The target was the sulfur carrier protein ThiS from Fusobacteriaceae.

Target sequence: MNIILNGEKYEISKDNITVEELLNELSVKWNIDLSGAVVLVNDEIVKKNNWKTEKIAEDYHLEVLSFVSGG

Starting nanobody, numbered sequentially along the chain: QVQLVESGGGLVQAGGSLRLSCAASGRTSDIRLFGWYRQAPGKQRELVAAIARSGSTDYGDFVKGRFTISRGNAKNTVYLQMNSLSVEDTAVYYCAAVPRYKPGTSGRTLNYIAYWGQGTQVTVSS

The two are predicted to dock like this:
């Protein structure tokens, strides 16, 4: 399955993945804490309470916007 | 660039209310997300509320319906109405703005908070 993640093509190896499952994958992959992130799907915020149930579909425009302390 | 100025903080009794304001100036036309964050002593900065250009919102779990984020008519001012305040809400509250995202070259740029205000202290006394 292919999506647009933060403006770039991103391939997800599994179908029927939720927003929460994707964020967990990205958090591990890049060693980044995404618990404070704001997630947009097609320019709409996906409420954190809905991350467990919001399914990602082919060609979604997903933006993961997070606070990074330090600097 | 973009400057953010918070106001409305102060000392309030538990159970009381405050309204925080954040005025954005500069190149504000590309801002896609406004947010309020807070940091209590010894804790990490945490999301309080966010509002997208579409008007969609989200809140931190601890808000539990007590706070409301909104935008002014001119879209360059963001408000946080805080009701039913408790001692646990004592923190420095920060306004943040995220402009239109420009992707990095590798697709690995997941953290993008571009502008922060100076913060405003909210102190809730029992």

All structures were computed models of the complex, and all binding outcomes were predicted from them rather than measured.

## Variant 1

Tyr101→Arg/Thr109→Arg, both in CDR3, left predicted binding essentially unchanged. Arg101 lay against target Asn6 as the tyrosine had, while position 109 lost only a marginal contact with that residue. Neither original side chain appeared essential in this pose, and the starting design remained the incumbent.

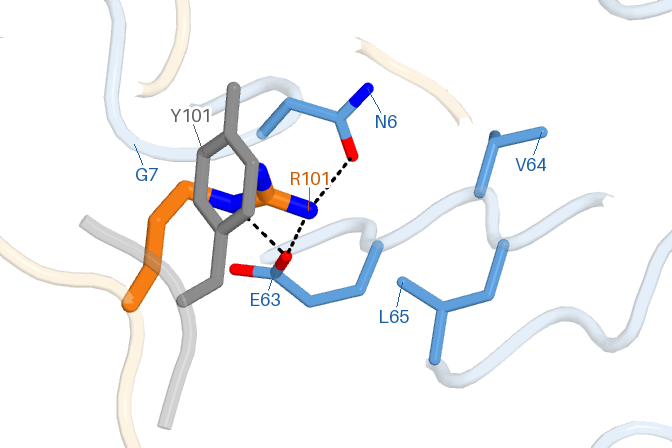
Tyr101→Arg is shown near target Asn6, Gly7 and Glu63, with the old side chain gray, the new one orange and target residues blue. Only one of the repeated predictions is pictured each time, with dashes for its possible hydrogen bonds; the description keeps to bonds found in a majority of the models.

## Variant 2

With Asp58→Gly/Leu110→Pro, predicted binding was weaker. In CDR2, Asp58 had rested against target Lys47 and hydrogen-bonded to the Lys48 backbone, whereas glycine only grazed Ile45. In CDR3, proline gave up the leucine's hydrophobic contact with target Ile32. The backbone bond from binder Thr57 to Lys47 also disappeared, and either swap could have caused the decline.

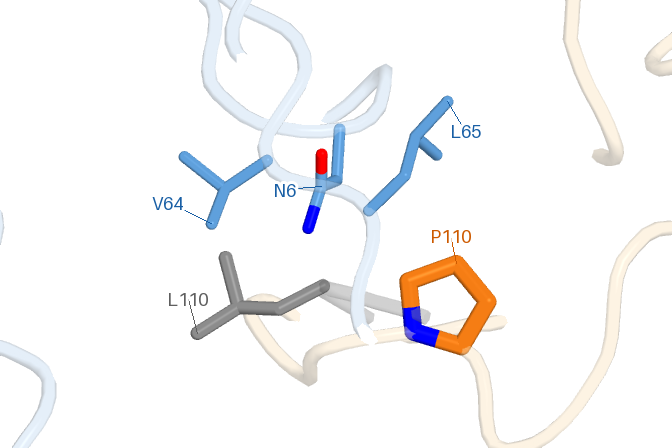
Leu110→Pro is shown near target Asn6, Val64 and Leu65, with the old binder laid onto the new pose.

## Variant 3

Ser56→His/Arg108→Gln greatly reduced predicted binding. Ser56 in CDR2 had sat against target Glu44 and hydrogen-bonded to the Ile45 backbone, while Arg108 in CDR3 had only brushed target Trp30. The variant could not be placed reliably, so its contacts were unknown. A ring may have been too large for the serine's site.

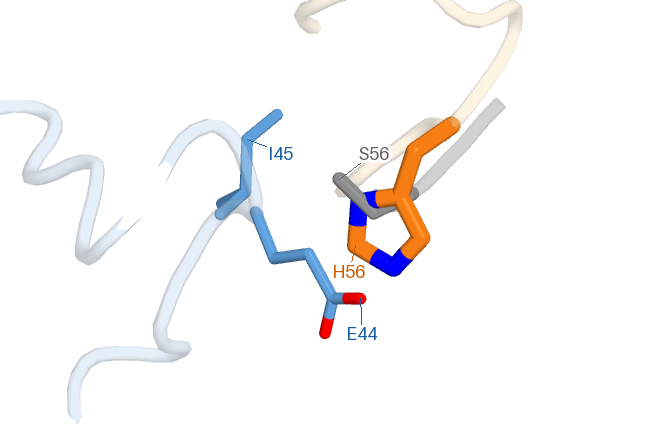
Ser56→His is shown beside target Glu44 and Ile45.

## Variant 4

For Arg32→Asn/Ser54→Asn, predicted binding was reduced. Arg32 in CDR1 had formed salt bridges with target Asp43 and Glu63, which the shorter, neutral asparagine could not replace. In CDR2, Asn54 kept the serine's hydrogen bond to the Asp43 backbone but lost the one to target Glu44. Both swaps removed polar contacts with acidic residues, a plausible cause of the decline.

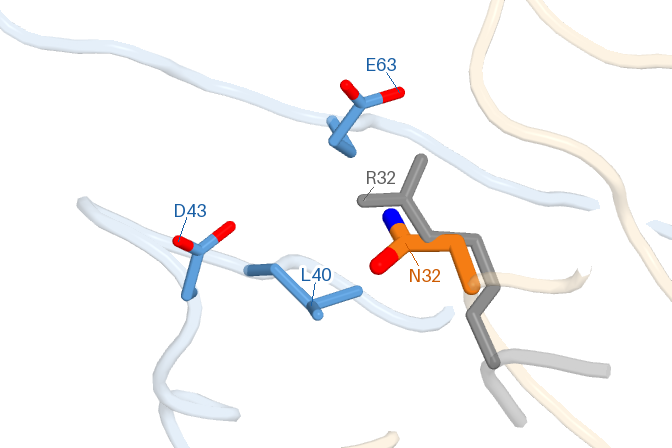
Arg32→Asn is shown with target Leu40, Asp43 and Glu63.

## Variant 5

Tyr101→Arg/Arg108→Pro made little difference to predicted binding. Position 101 lost its contact with target Asn6, while Pro108 settled against target Trp30, which the arginine had scarcely reached. These CDR3 changes may have offset each other, or both may have been minor.

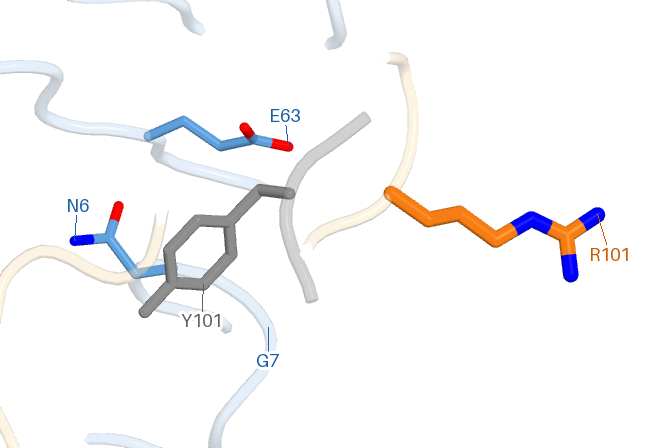
Tyr101→Arg is shown with target Asn6, Gly7 and Glu63.

## Variant 6

After Ser56→Tyr/Leu110→Val, predicted binding was much weaker. Ser56 had bonded to the backbone of target Ile45 and Leu110 had contacted target Ile32, but no dependable pose emerged for their replacements. The resemblance to variant 3, despite a different partner swap, pointed to bulk at position 56.

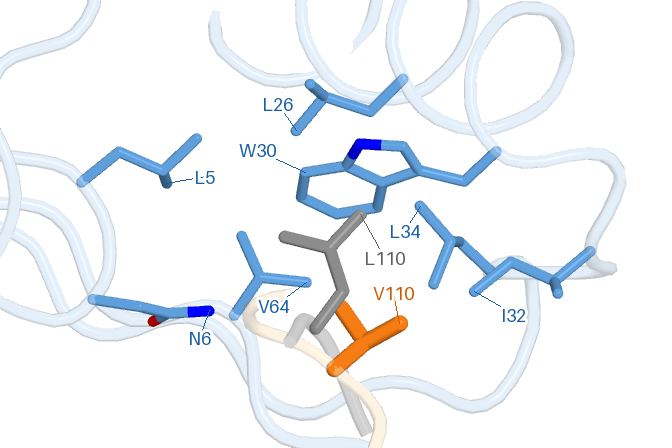
Leu110→Val is shown among target residues including Trp30, Ile32, Leu34 and Val64.

## Variant 7

Ser56→Phe/Ser106→Asn sharply reduced predicted binding. The modeled complex was again too uncertain for contacts to be assigned. Ser106 in CDR3 had only skimmed target Glu8, so the likelier cause was phenylalanine, which added bulk at position 56 and had no hydroxyl to offer the target backbone.

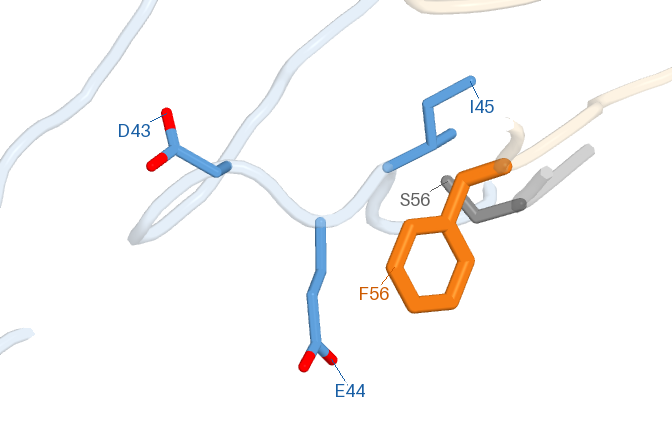
Ser56→Phe is shown beside target Asp43, Glu44 and Ile45.

## Variant 8

Arg32→Gly/Leu110→Val gave weaker predicted binding. Neither new residue held a persistent contact, so the salt bridges to target Asp43 and Glu63 and the packing against target Ile32 went unreplaced. Binder Thr57 also lost its backbone bond to target Lys47. The shorter residues probably could not reach the surface.

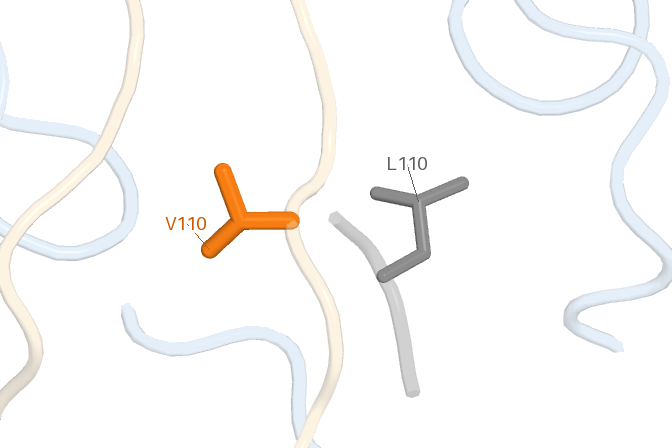
Leu110→Val is shown with the old binder laid onto the new pose and no target residue close enough to draw.

## Variant 9

With Asp58→Arg/Gly107→Asn, predicted binding was about the same. The pose shifted, and Arg58 replaced the aspartate's contacts with hydrogen bonds to the backbone of target Ser35 and Ala37 and packing against Ile45 and Lys48. In CDR3, position 107 lost its backbone bond to target Glu8. Gains and losses apparently balanced, and the starting design stayed the incumbent.

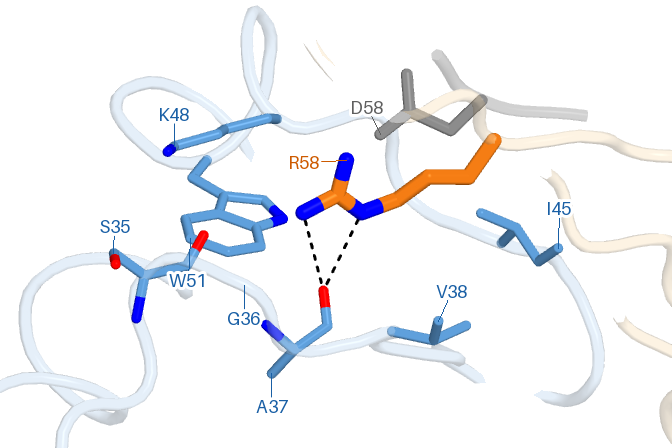
Asp58→Arg is shown among target residues including Ser35, Ala37, Ile45 and Lys48.

## Variant 10

Arg32→Ile/Ser106→Gly improved predicted binding, and this variant became the incumbent. Binder Ile32 gave up the arginine's salt bridges but still packed against target Glu63, as asparagine and glycine had failed to do. Binder Arg100 now paired with target Asp43, possibly compensating for the lost charge. Gly106 turned a glancing contact with target Glu8 into a backbone hydrogen bond, perhaps through added loop flexibility. The contributions of the swaps could not be separated.

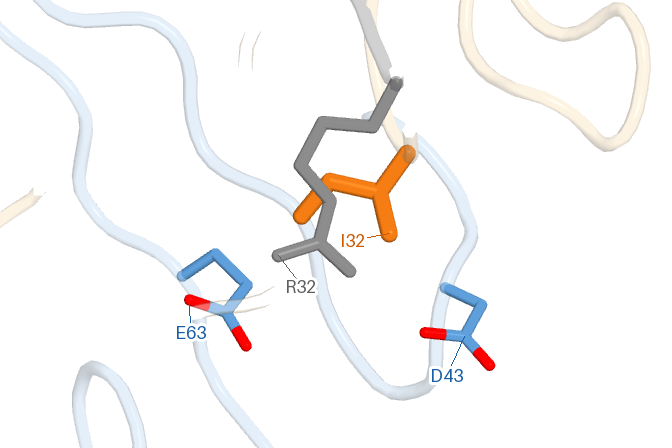
Arg32→Ile is shown with target Asp43 and Glu63.

## Variant 11

For Ser56→Tyr/Arg108→Val, predicted binding was far weaker than the incumbent's. Tyr56 lay against target Glu44 without the serine's hydrogen bonds to Glu44 and Ile45. The pose moved, breaking the contacts of binder Thr57 with target Lys47 and binder Tyr37 with target Phe67. Val108 kept the contact with target Trp30 and reached Val64 and Ser66, but this evidently did not offset the disruption around CDR2.

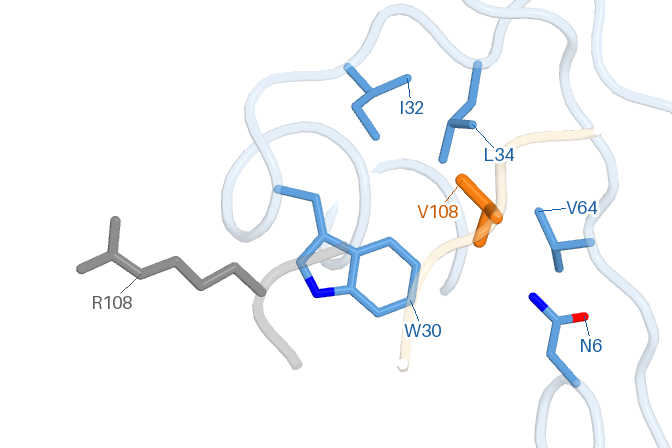
Arg108→Val is shown near target Trp30 and Val64, with the old binder laid onto the new pose.

## Variant 12

Arg108→Pro/Tyr112→Ile left predicted binding roughly unchanged and was not carried forward. Pro108 loosened the contact with target Trp30. Further along CDR3, Ile112 kept the tyrosine's packing against target Leu65 and Phe67 but lost its hydrogen bonds to the Ser66 and Phe67 backbone. Hydrophobic contact therefore seemed to be the main need at position 112.

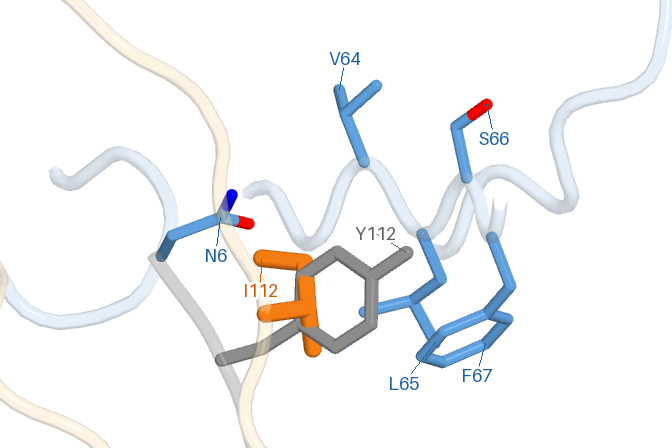
Tyr112→Ile is shown with target residues including Leu65, Ser66 and Phe67.

## Variant 13

With Thr105→Ser/Leu110→Glu, both in CDR3, predicted binding was stronger, making this the new incumbent. The swapped residues' own contacts did not explain the gain. Ser105 lost a faint contact with target Glu8, and Glu110 only brushed target Trp30 and Ile32, whereas the leucine had most recently rested on Val64.

Elsewhere, hydrogen bonds formed from binder Arg45 to the backbone of target Phe67, from binder Arg108 to the Trp30 backbone, and from binder Thr109 to target Asn6. The benefit may have come indirectly, from a resettled loop.

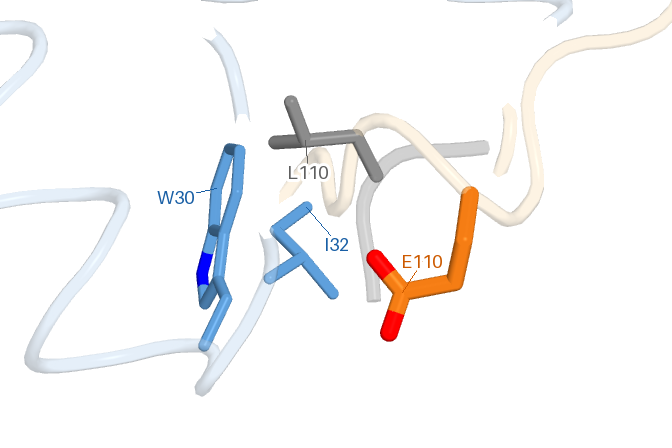
Leu110→Glu is shown near target Trp30 and Ile32, with the old binder laid onto the new pose.

## Variant 14

Ile32→Phe/Ala50→Tyr strongly reduced predicted binding. Phe32 added target Leu40 to the existing Glu63 contact, and Tyr50 in CDR2 added target Phe67 to its Val38 contact. However, the pose shifted, and binder Arg45, Leu47 and Ser54 lost interactions with target Phe67, Val38 and Glu44, respectively. One or both rings probably displaced an already close fit.

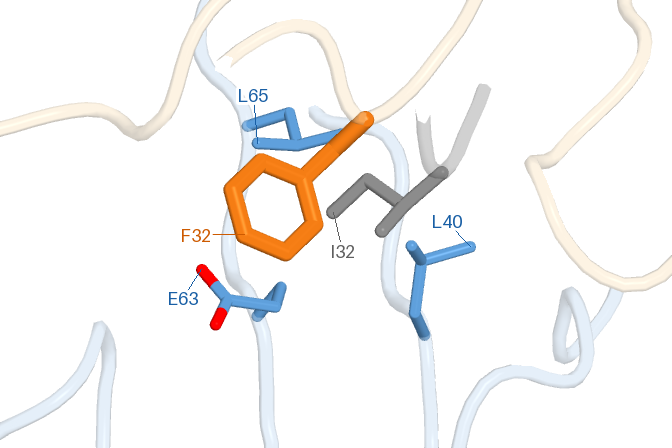
Binder Ile32→Phe is shown with target Leu40, Glu63 and Leu65.

## Variant 15

After Gly106→Arg/Ala114→Ser in CDR3, predicted binding was much weaker. Arg106 lost the glycine's slight contact with target Glu8, and Ser114 stayed against target Phe67 as alanine had. Binder Arg45, Gly107 and Arg108 all lost hydrogen bonds to the target. Removing glycine may have altered the loop, or a hydroxyl may have been poorly suited to the aromatic surface.

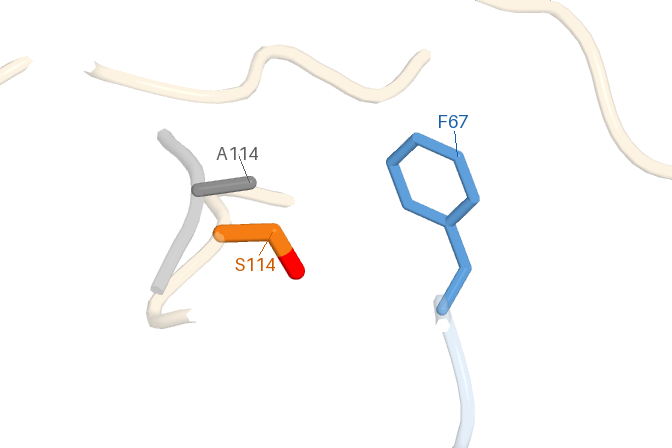
Ala114→Ser is shown beside target Phe67.

## Variant 16

Asp58→Glu/Thr109→Phe reduced predicted binding. Glu58 preserved the aspartate's contacts and added target Ile45. Thr109, peripheral at the time of variant 1, had since nestled among target Trp30, Leu34 and Val64 to Ser66, hydrogen-bonding to Asn6 and the Val64 backbone. Phenylalanine lost those bonds and contacted only target Ile32, Leu34 and Ser66, making it the likelier cause.

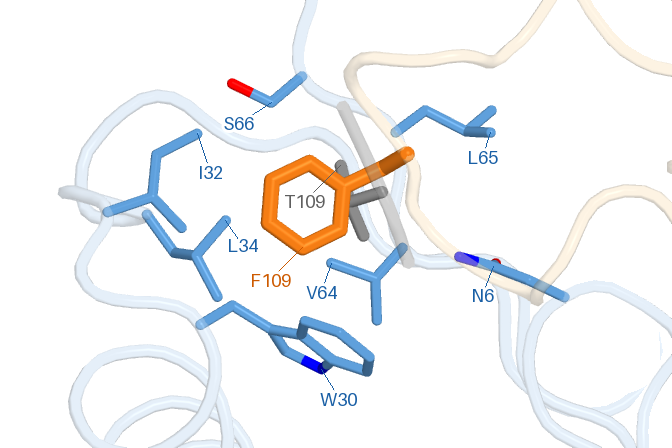
Thr109→Phe is shown among target residues including Asn6, Trp30, Leu34 and Val64.

## Variant 17

For Asp58→Gln/Gly104→Asn, predicted binding was greatly reduced. Gln58 left target Lys47 and Lys48 for Ala37, Val38 and Ile45, and binder Thr57 and Asp61 also lost their bonds to the lysines. Asn104 in CDR3 lost a marginal contact with target Glu8. Weaker engagement of the lysines or a constrained CDR3 could have been responsible. Charge alone seemed an insufficient explanation, since Arg58 had been tolerated in a shifted pose.

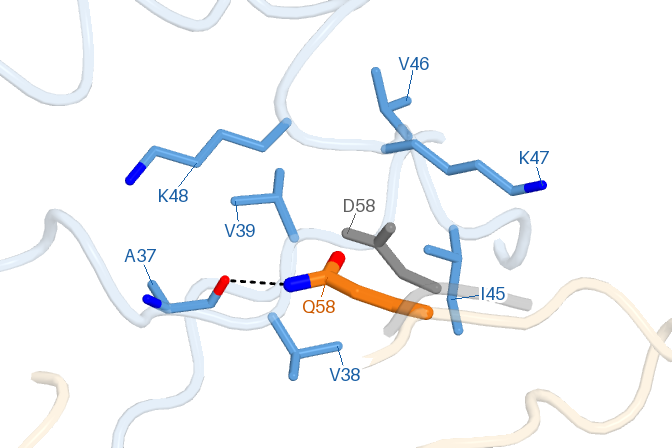
Asp58→Gln is shown among target residues including Ala37, Val38, Ile45, Lys47 and Lys48.

## Variant 18

Ala52→Ser/Gly104→Tyr made predicted binding far weaker. Ser52 in CDR2 remained against target Ile45, placing a polar group on a hydrophobic side chain, while Tyr104 found no lasting partner. Binder Ser56 lost its packing against Ile45, and binder Arg45 and Asp58 lost hydrogen bonds to the target backbone. Together with variant 17, this suggested a structural role for Gly104, although neither variant isolated it.

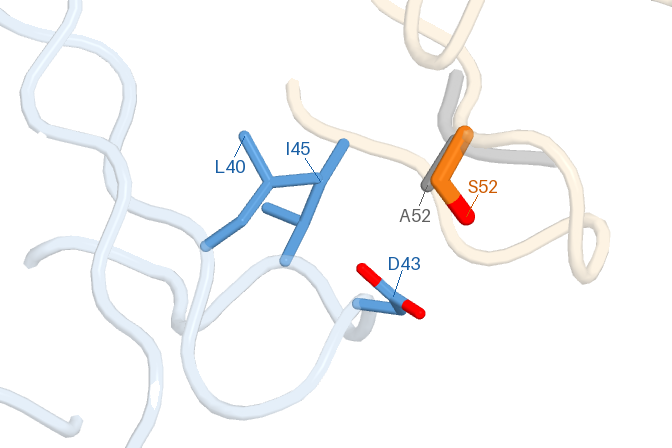
Ala52→Ser is shown with target Leu40, Asp43 and Ile45.

## Variant 19

With Thr57→Tyr/Tyr112→Ile, predicted binding was improved, and both swaps were kept. In CDR2, Tyr57 retained the backbone hydrogen bond to target Lys47 but lost the threonine's side-chain bond. Ile112 stayed against target Asn6 and Leu65 and exchanged Glu63 for Phe67, while binder Lys102 gained a salt bridge to Glu63. This matching of hydrophobic and charged partners may have helped, but Tyr112→Ile had also appeared in the neutral variant 12, so neither swap could be credited alone.

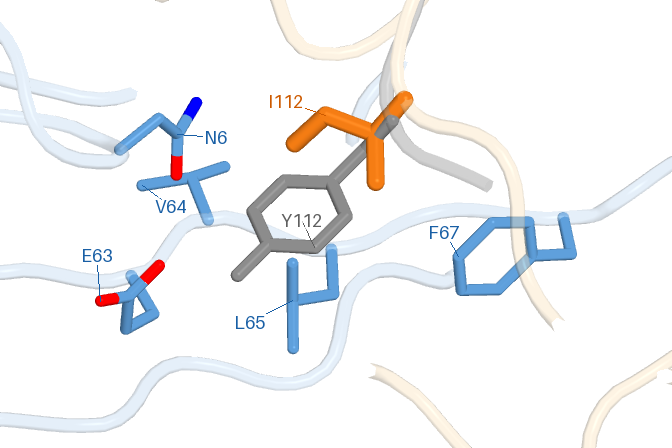
Tyr112→Ile is shown with target residues including Asn6, Glu63, Leu65 and Phe67.

## Final design

Variant 19 was the best design overall, carrying Arg32→Ile/Thr57→Tyr/Thr105→Ser/Ser106→Gly/Leu110→Glu/Tyr112→Ile. Its predicted binding was much stronger than that of the starting nanobody, and its interface was modeled with confidence.

Final sequence: QVQLVESGGGLVQAGGSLRLSCAASGRTSDIILFGWYRQAPGKQRELVAAIARSGSYDYGDFVKGRFTISRGNAKNTVYLQMNSLSVEDTAVYYCAAVPRYKPGSGGRTENIIAYWGQGTQVTVSS

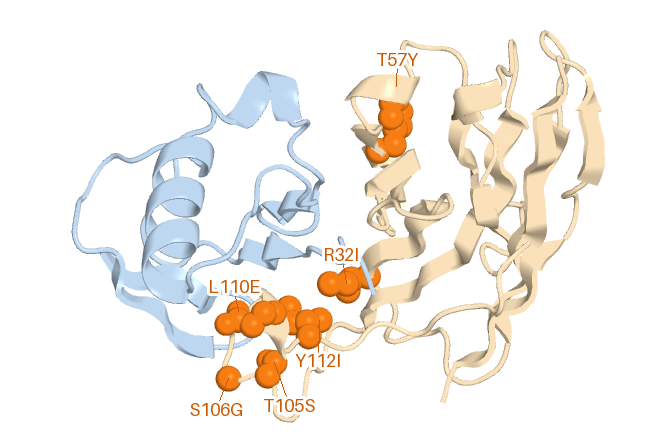
The whole final complex is shown with the target pale blue, the binder pale orange and the side chains that differ from the start as orange spheres.

## What the predictions favored

The predictions favored close hydrophobic coverage of target Val38, Ile45, Leu65 and Phe67. The binder supplied this through Leu33, Val98 and Ile112, framework Tyr37, Leu47 and Trp116, and small alanines at 50, 52 and 114. Around that core, binder Arg100, Lys102 and Asp61 paired with target Asp43, Glu63 and Lys48, respectively. Short polar side chains provided hydrogen bonds: binder Ser54, Ser56 and Asp58 along target Glu44 to Lys48, and binder Thr109 at target Asn6 and Val64. Binder position 32 fared best with an isoleucine against Glu63, and glycines at 104 and 106 appeared to suit the CDR3 loop.

Because swaps came in pairs, these preferences remained inferences. The clearest change to avoid was a bulky ring at binder position 56, which accompanied a large loss in predicted binding every time. The predictions also disfavored variants that replaced the CDR3 glycines at 104 or 106, made the interface alanines larger or polar, or put phenylalanine in place of Thr109 once it had settled against the target.